Scientist: The target is a bacterial recombinase, with this sequence: MENRKKKAWIYTRIDAPEDSHGTLKKQYEQLNTYGEQFQMKIAGSSSDMGEETRLERSGLNLFLEAKDSREIEVLLILDSSRISRDKNLCREFLCRMTKAGLRCVLLWRGFYLSVRSRRMKQEVHRWIIT

The starting minibinder is: MSLDVFIAELEDLLEDAEEEGAPALANVLRRNIRKAKRGEVSPVASLRLIAQAFMFSLDDAPDDQFEAKASKIMKRMKRLSDLIKANQ

Structure prediction before any mutation:
């Protein structure tokens, strides 16, 4: 039986209004390398620039549209701060994504979120050294 | 404890992952074993990545196997964490 690669989306963001130092590319490369290690297929990517508390922005909207139409299974981000500075909005967004069946990977802190991970979430986080 | 003990535990985990058909986990373990043998990875960074790989693989488990696999993974992760703490 053939192992099908999970389809992943890479989302990146910087607070600066312009990416004069190639920071978005560096973020993408970290996430792409991660996806390769996990044998994922990167089905697309999007990015945003500028300070963002609200979730209504072009790069994130591209992900949301692709989630359904391209059957995205995994969201790859570096950290929850790439979603919003508002911790409650991040939690609500990630909860909504996992309830929709996505697996959310937050690379910097080693967080992994899915519907089933609730059973192990507290113990796994306790064992990850920060 | 030496890095050799940590690598030996990872090699045991890799054998289990290959037997159980967890290809993403197996690939992550192979890459980390290679890097660890070359001295190119910190155990803490490896633990984070391996924990994510375990959780990713566990989500693929059939419902009737989930609890047994989760219990096994929890014991293995605790052992890895304890090895890392003992060498810090």
């Amino acid at each position: 039986m053939e192992n099908r690669k999970k389809k992943a989306w890479i989302y990146t963001r910087i607070d600066a209004p312009e990416d004069s130092h190639g920071t978005l590319k560096k973020q993408y490369e970290q996430l792409n390398t991660y996806g390769e290690q996990f044998q994922m297929k990167i089905a697309g990517s999007s990015s945003d620039m500028g300070e963002e508390t609200r979730l209504e922005r072009s790069g994130l909207n591209l992900f949301l549209e692709a989630k359904d139409s391209r059957e995205i299974e995994v969201l790859l981000i570096l950290d929850s701060s790439r979603i919003s500075r508002d911790k409650n909005l991040c939690r609500e967004f990630l909860c909504r994504m996992t309830k929709a069946g996505l697996r959310c990977v937050l690379l910097w802190r080693g967080f992994y979120l899915s519907v089933r991970s609730r059973r192990m979430k507290q113990e796994v986080h306790r064992w990850i050294i920060t | 404890m030496s890095l050799d003990v940590f690598i030996a535990e990872l090699e045991d985990l890799l054998e289990d992952a290959e037997e159980e058909g967890a290809p993403a986990l197996a690939n992550v373990l192979r890459r980390n074993i290679r890097k660890a043998k070359r001295g190119e990875v910190s155990p803490v960074a490896s633990l984070r990545l391996i924990a994510q790989a375990f959780m990713f693989s566990l989500d693929d488990a059939p419902d009737d196997q989930f609890e047994a696999k989760a219990s096994k993974i929890m014991k293995r992760m605790k052992r890895l964490s304890d090895l890392i703490k003992a060498n810090q």

All structures and outcomes here are computed predictions, with no experimental check.

What happens with L49→M/E67→M in the binder?

Colleague: That candidate is predicted to bind far worse than the starting design, which remains the reference. L49, on binder helix 3, rests against target Y34 and F38, while E67, on helix 4, forms a salt bridge with target R119. Methionine cannot keep that charge pairing, but no reliable complex emerges, and either edit could be responsible.

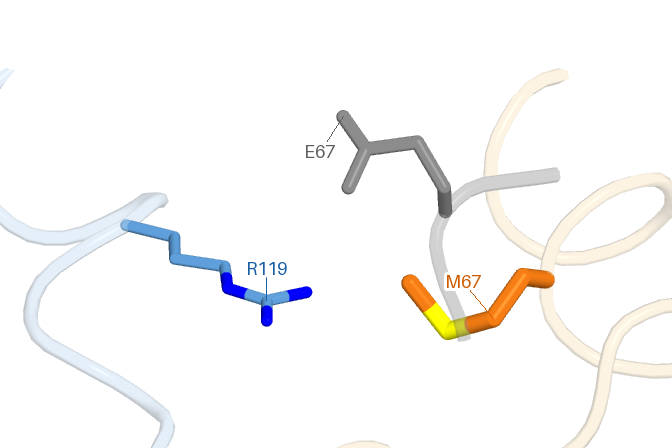
E67→M beside target R119, with the old side chain gray, the new one orange and target residues blue. Only one of the repeated predictions is pictured each time, with dashes for its possible hydrogen bonds; the text follows the consensus of the predictions, so the two can differ.

Scientist: What about K69→A, on helix 4?

Colleague: It ranks higher and becomes the reference. Neither lysine nor alanine makes lasting contact with the target here, so any benefit is presumably indirect. Binder R48 gains a hydrogen bond to the backbone of target W108, and binder F54 meets target V124, though other contacts disappear.

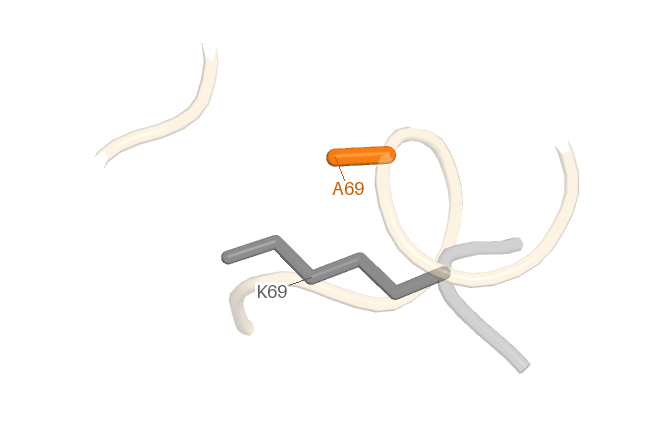
K69→A, with no target residue near enough to draw.

Scientist: And Q52→E/S71→H?

Colleague: The predicted effect is strongly negative, with no dependable binding arrangement. Q52, on helix 3, hydrogen-bonds to target Y34 and the backbone of L106 and F111, whereas S71, on helix 4, only grazes target M120. Glutamate may bring an unpaired charge into a sheltered site, but the histidine could also matter.

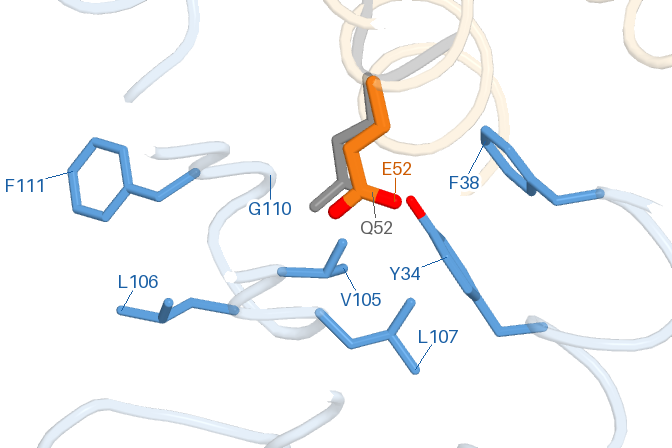
Q52→E among target Y34, F38, L106, G110 and F111.

Scientist: How does L49→R/Q52→M fare?

Colleague: It underperforms badly in silico, and its placement is uncertain. Arginine puts a charge where leucine meets the rings of target Y34 and F38, and methionine is a long side chain without glutamine's hydrogen-bonding amide. Their effects cannot be separated.

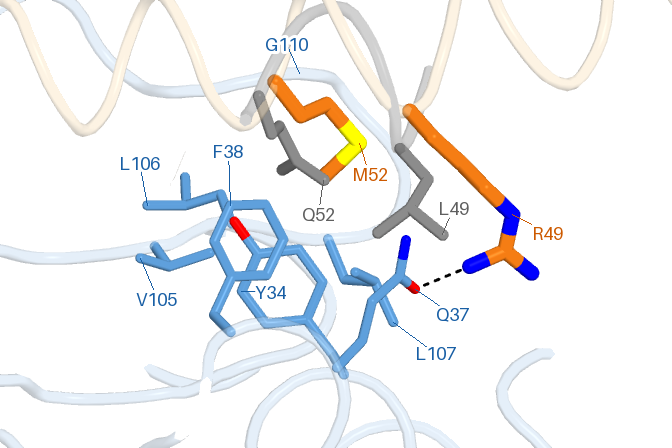
L49→R/Q52→M near target Y34, Q37, F38 and G110.

Scientist: Suppose the edit is L58→F, on helix 3.

Colleague: Against this reference, it ranks much lower. Leucine touches target M120, and its backbone hydrogen-bonds to target R118. Phenylalanine loses both, forming a backbone bond to target R116 instead, and binder Q52 loses some of its contacts too. The ring may shift how the helix sits in this particular design.

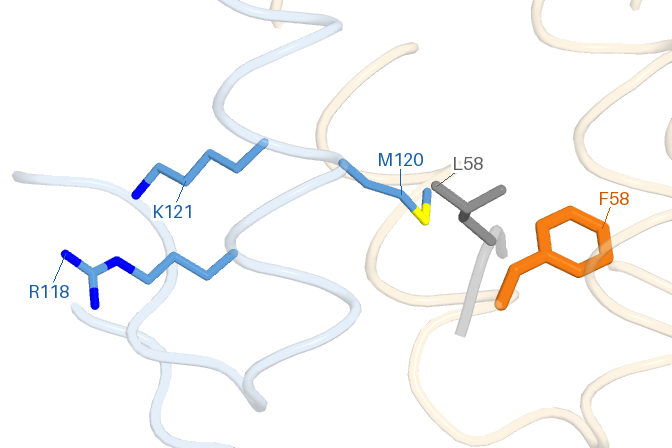
L58→F beside target R118, M120 and K121.

Scientist: What does R31→E/R48→F do?

Colleague: Predicted binding is far worse, and no convincing complex forms. R31, on helix 2, leans on target Q37. R48, on helix 3, lies against target G110 and hydrogen-bonds to the backbone of W108. A phenyl ring cannot donate such a bond, which is a plausible cost, although the charge reversal at 31 comes with it.

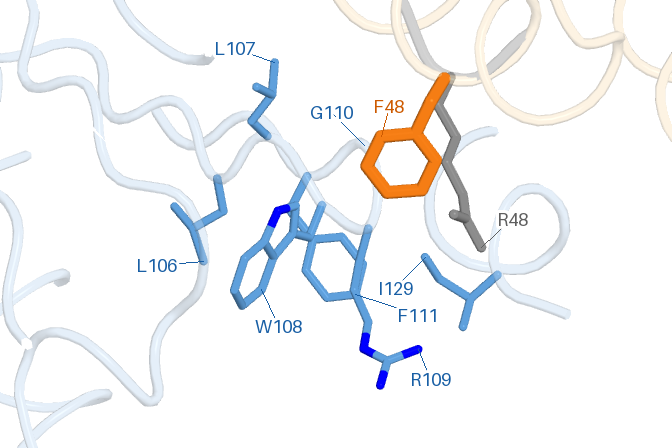
R48→F near target W108, R109, G110 and I129.

Scientist: And L49→F by itself?

Colleague: The predicted effect is negative. Leucine reaches both Y34 and F38 on the target, while phenylalanine keeps only Y34. Both side chains are hydrophobic, so I infer that leucine's branched shape fits this aromatic pair better.

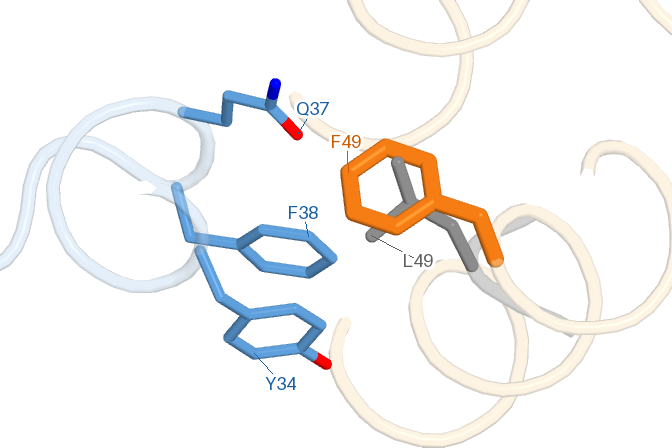
L49→F beside target Y34, Q37 and F38.

Scientist: What comes of F56→Y, also on helix 3?

Colleague: That candidate ranks far lower and has no trustworthy position on the target. F56 nestles among target K6, F38, M40, V74, R103 and Y112. Tyrosine adds just a hydroxyl, which may find neither room nor a hydrogen-bonding partner in that pocket.

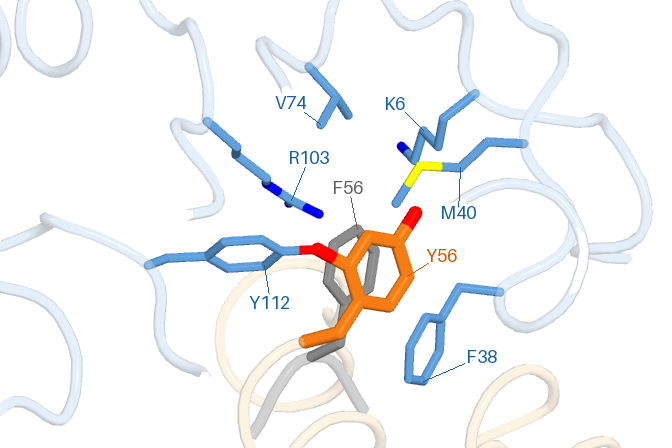
F56→Y among target K6, F38, M40, V74, R103 and Y112.

Scientist: How about L47→Y?

Colleague: It is predicted to bind much worse, again without a reliable complex. L47, on helix 3, makes a hydrophobic contact with target I128. Tyrosine's larger, polar-tipped ring may crowd that contact or disturb the binder's own packing.

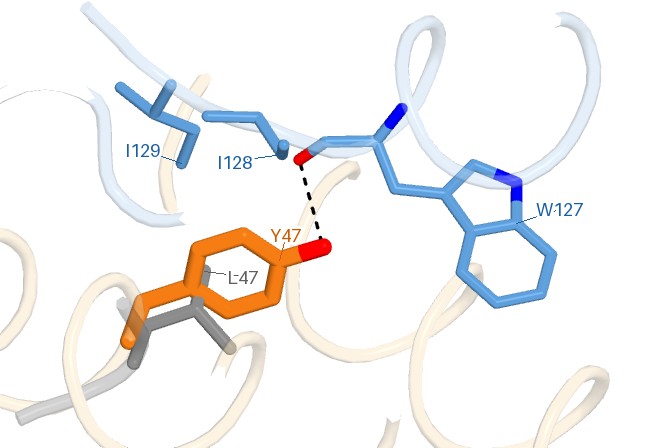
L47→Y near target W127, I128 and I129.

Scientist: And R31→N/L47→I?

Colleague: This pair outperforms the reference in silico and replaces it. Isoleucine keeps the contact with target I128, while asparagine only brushes target Q37, which arginine rested against. Binder Q52 also loses its hydrogen bond to target Y34. These contacts don't explain the gain, and neither edit can take sole credit.

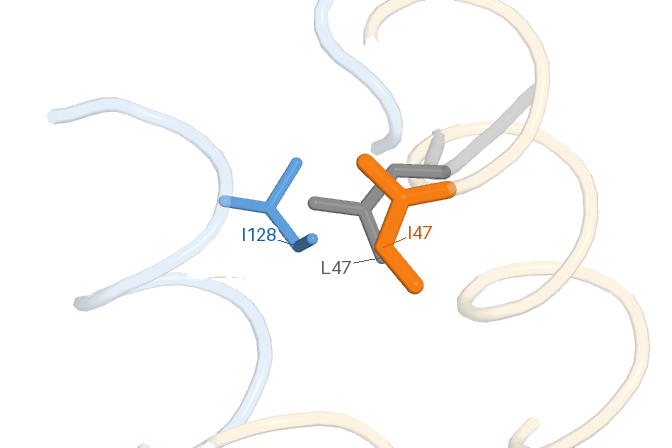
L47→I beside target I128.

Scientist: What is the outcome for Q52→A/D63→E/S81→N?

Colleague: The predicted effect is positive, so all three are carried forward. Alanine gives up glutamine's bonds to the target backbone but fits against target F38 and G110. On helix 4, E63 loses aspartate's salt bridge with target R116. Further along, serine only touches target W127, whereas N81 hydrogen-bonds to the backbone of W127 and I129 and contacts I128. A closer fit at 52 or a better hold on the target's tail could each help, but neither is isolated.

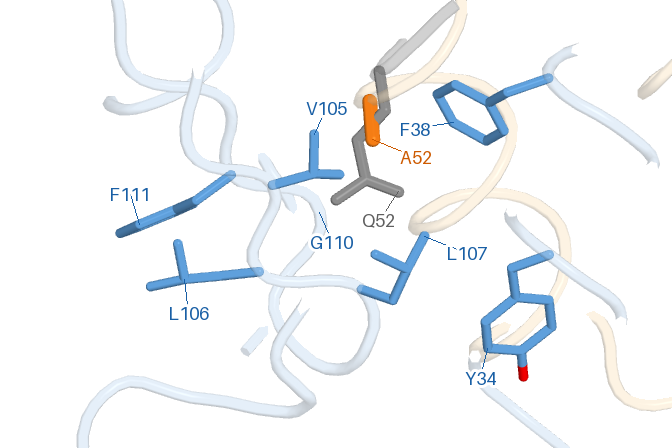
Q52→A among target Y34, F38, L106, G110 and F111.

Scientist: What happens with D59→T, at the end of helix 3?

Colleague: It ranks much lower. D59 hydrogen-bonds to target Y112 and S114 and forms a salt bridge with K121. Threonine loses all three and bonds to target R103 instead. A neutral side chain seems a poor replacement for the carboxylate in these basic surroundings.

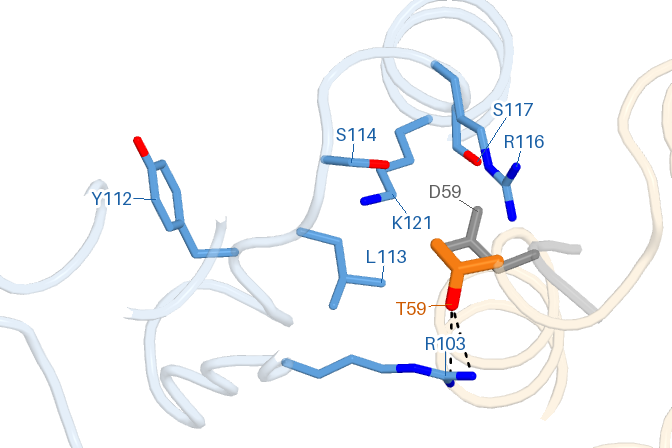
D59→T near target R103, Y112, S114, R116 and K121.

Scientist: And D59→Q?

Colleague: This one also underperforms by a wide margin in silico. Glutamine lies against target R103 and R116 but reproduces none of aspartate's hydrogen bonds or its salt bridge. Together with threonine, it suggests that polarity is not enough, and that aspartate's charge and geometry matter.

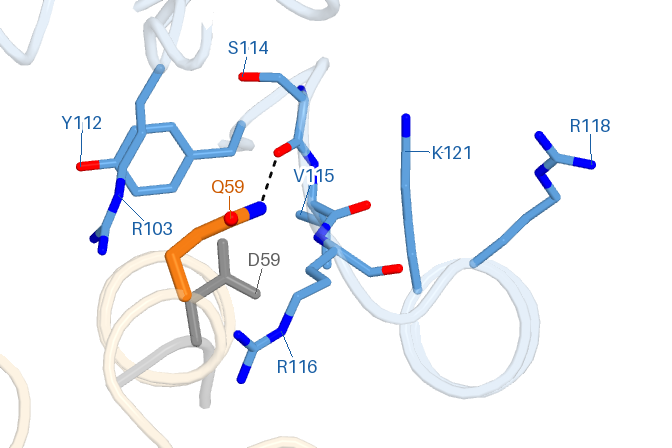
D59→Q near target R103, Y112, S114, R116 and K121.

Scientist: How does N27→R/L49→R/E67→D do?

Colleague: It is predicted to bind far worse, with no credible placement. N27, on helix 2, hydrogen-bonds to the backbone of target Q37, and E67 now pairs with target R118, which the shorter aspartate might not reach. Arginine at 49 again puts charge against target Y34 and F38. That makes it a suspect, though it never appears alone.

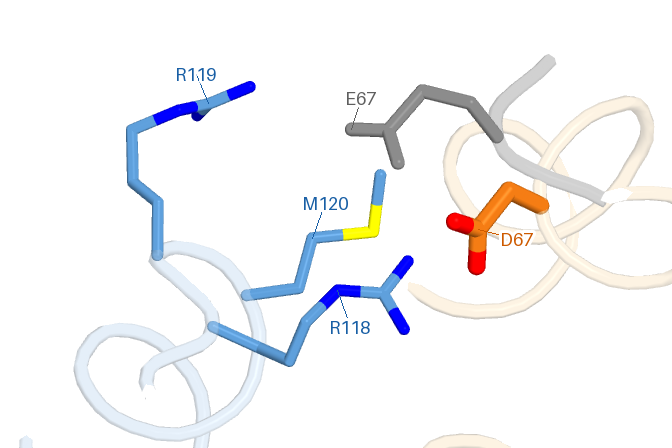
E67→D near target R118, R119 and M120.

Scientist: What about L58→F on the current reference?

Colleague: Here it ranks higher and is kept. Leucine has a backbone hydrogen bond and a packing contact with target R118, while phenylalanine hardly reaches that residue. However, binder D59 gains a backbone bond to R118 and a packing contact with target K121, and binder M55 meets target M120. The benefit may come through these neighbors. Since the same edit ranks much lower on the earlier reference, its effect appears to depend on the rest of the binder.

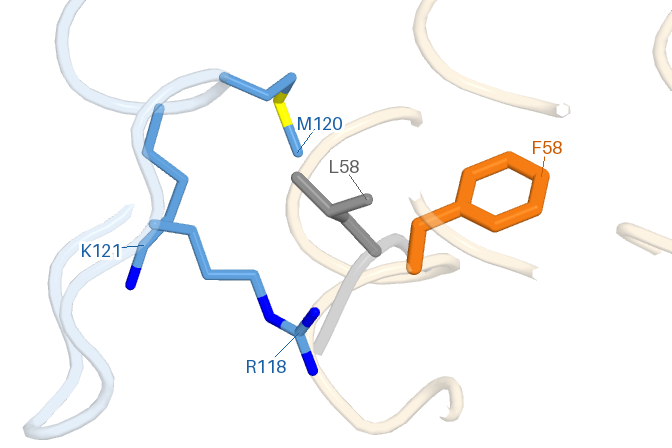
L58→F beside target R118, M120 and K121.

Scientist: And A51→N/D60→Y?

Colleague: The predicted effect is large and negative. On helix 3, asparagine trades alanine's packing against target I128 for a bond to its backbone and a contact with W127. In the following binder loop, tyrosine still touches target K6 and hydrogen-bonds to R103, but loses aspartate's salt bridges with both. Either the lost charge or the added bulk at 51 could be costly.

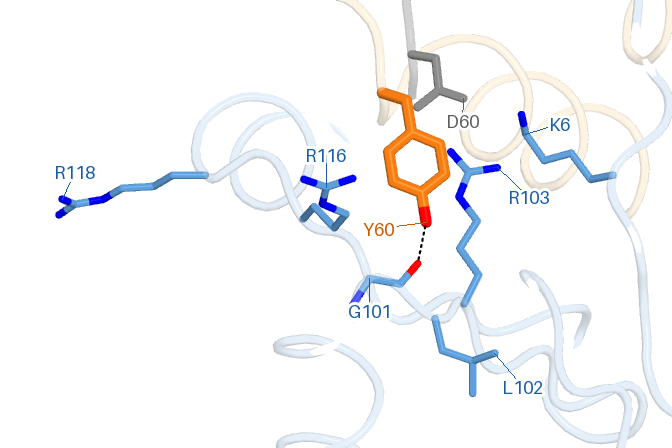
D60→Y near target K6, R103, R116 and R118.

Scientist: What does A52→S do?

Colleague: It ranks far lower. Serine keeps alanine's contact with target F38 and hydrogen-bonds to the backbone of G110, but binder R48 loses its contacts with target W108 and R109. The hydroxyl may nudge the helix out of place, so an added hydrogen bond need not help.

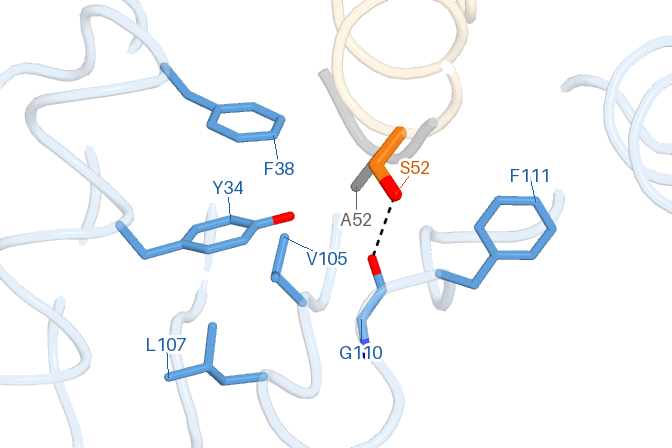
A52→S among target Y34, F38, G110 and F111.

Scientist: Which design comes out best overall?

Colleague: The one carrying R31→N/L47→I/Q52→A/L58→F/D63→E/K69→A/S81→N. It is predicted to bind far better than the start, with a confidently modelled interface. Its sequence is: MSLDVFIAELEDLLEDAEEEGAPALANVLRNNIRKAKRGEVSPVASIRLIAAAFMFSFDDAPEDQFEAAASKIMKRMKRLNDLIKANQ

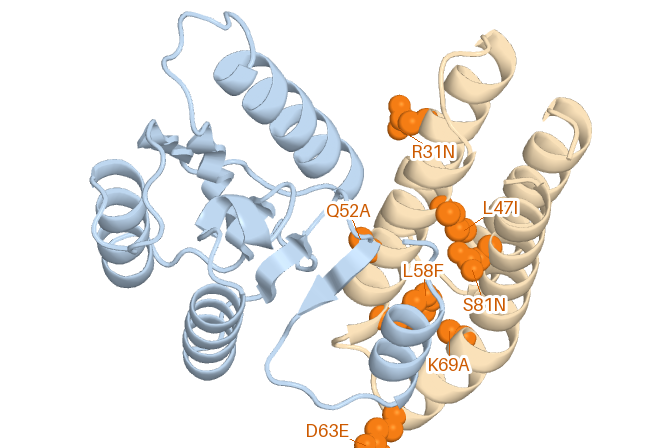
The whole final complex, with the target pale blue, the binder pale orange and side chains that differ from the start as orange spheres.

Scientist: So what does this target want from a binder?

Colleague: The predictions favor a closely fitted, largely hydrophobic helix 3. That means leucine at 49 against target Y34 and F38, alanine at 52 beside F38 and G110, phenylalanine at 56 in the pocket lined by F38, M40 and Y112, and an aliphatic residue at 47 against I128. Binder M55, never varied, extends this surface toward target M120 and V124.

Around that core, they favor aspartate at 59 for target Y112, S114, R118 and K121. The best design also has D60 pairing with target K6 and R103, and R48 and N81 bonding to the target backbone, though the evidence for these comes only from combined edits.

The predictions argue against aromatic rings at 47 or 49, hydroxyls added at 52 or 56, and neutral replacements at 59. They favor phenylalanine at 58 only with the other retained edits in place.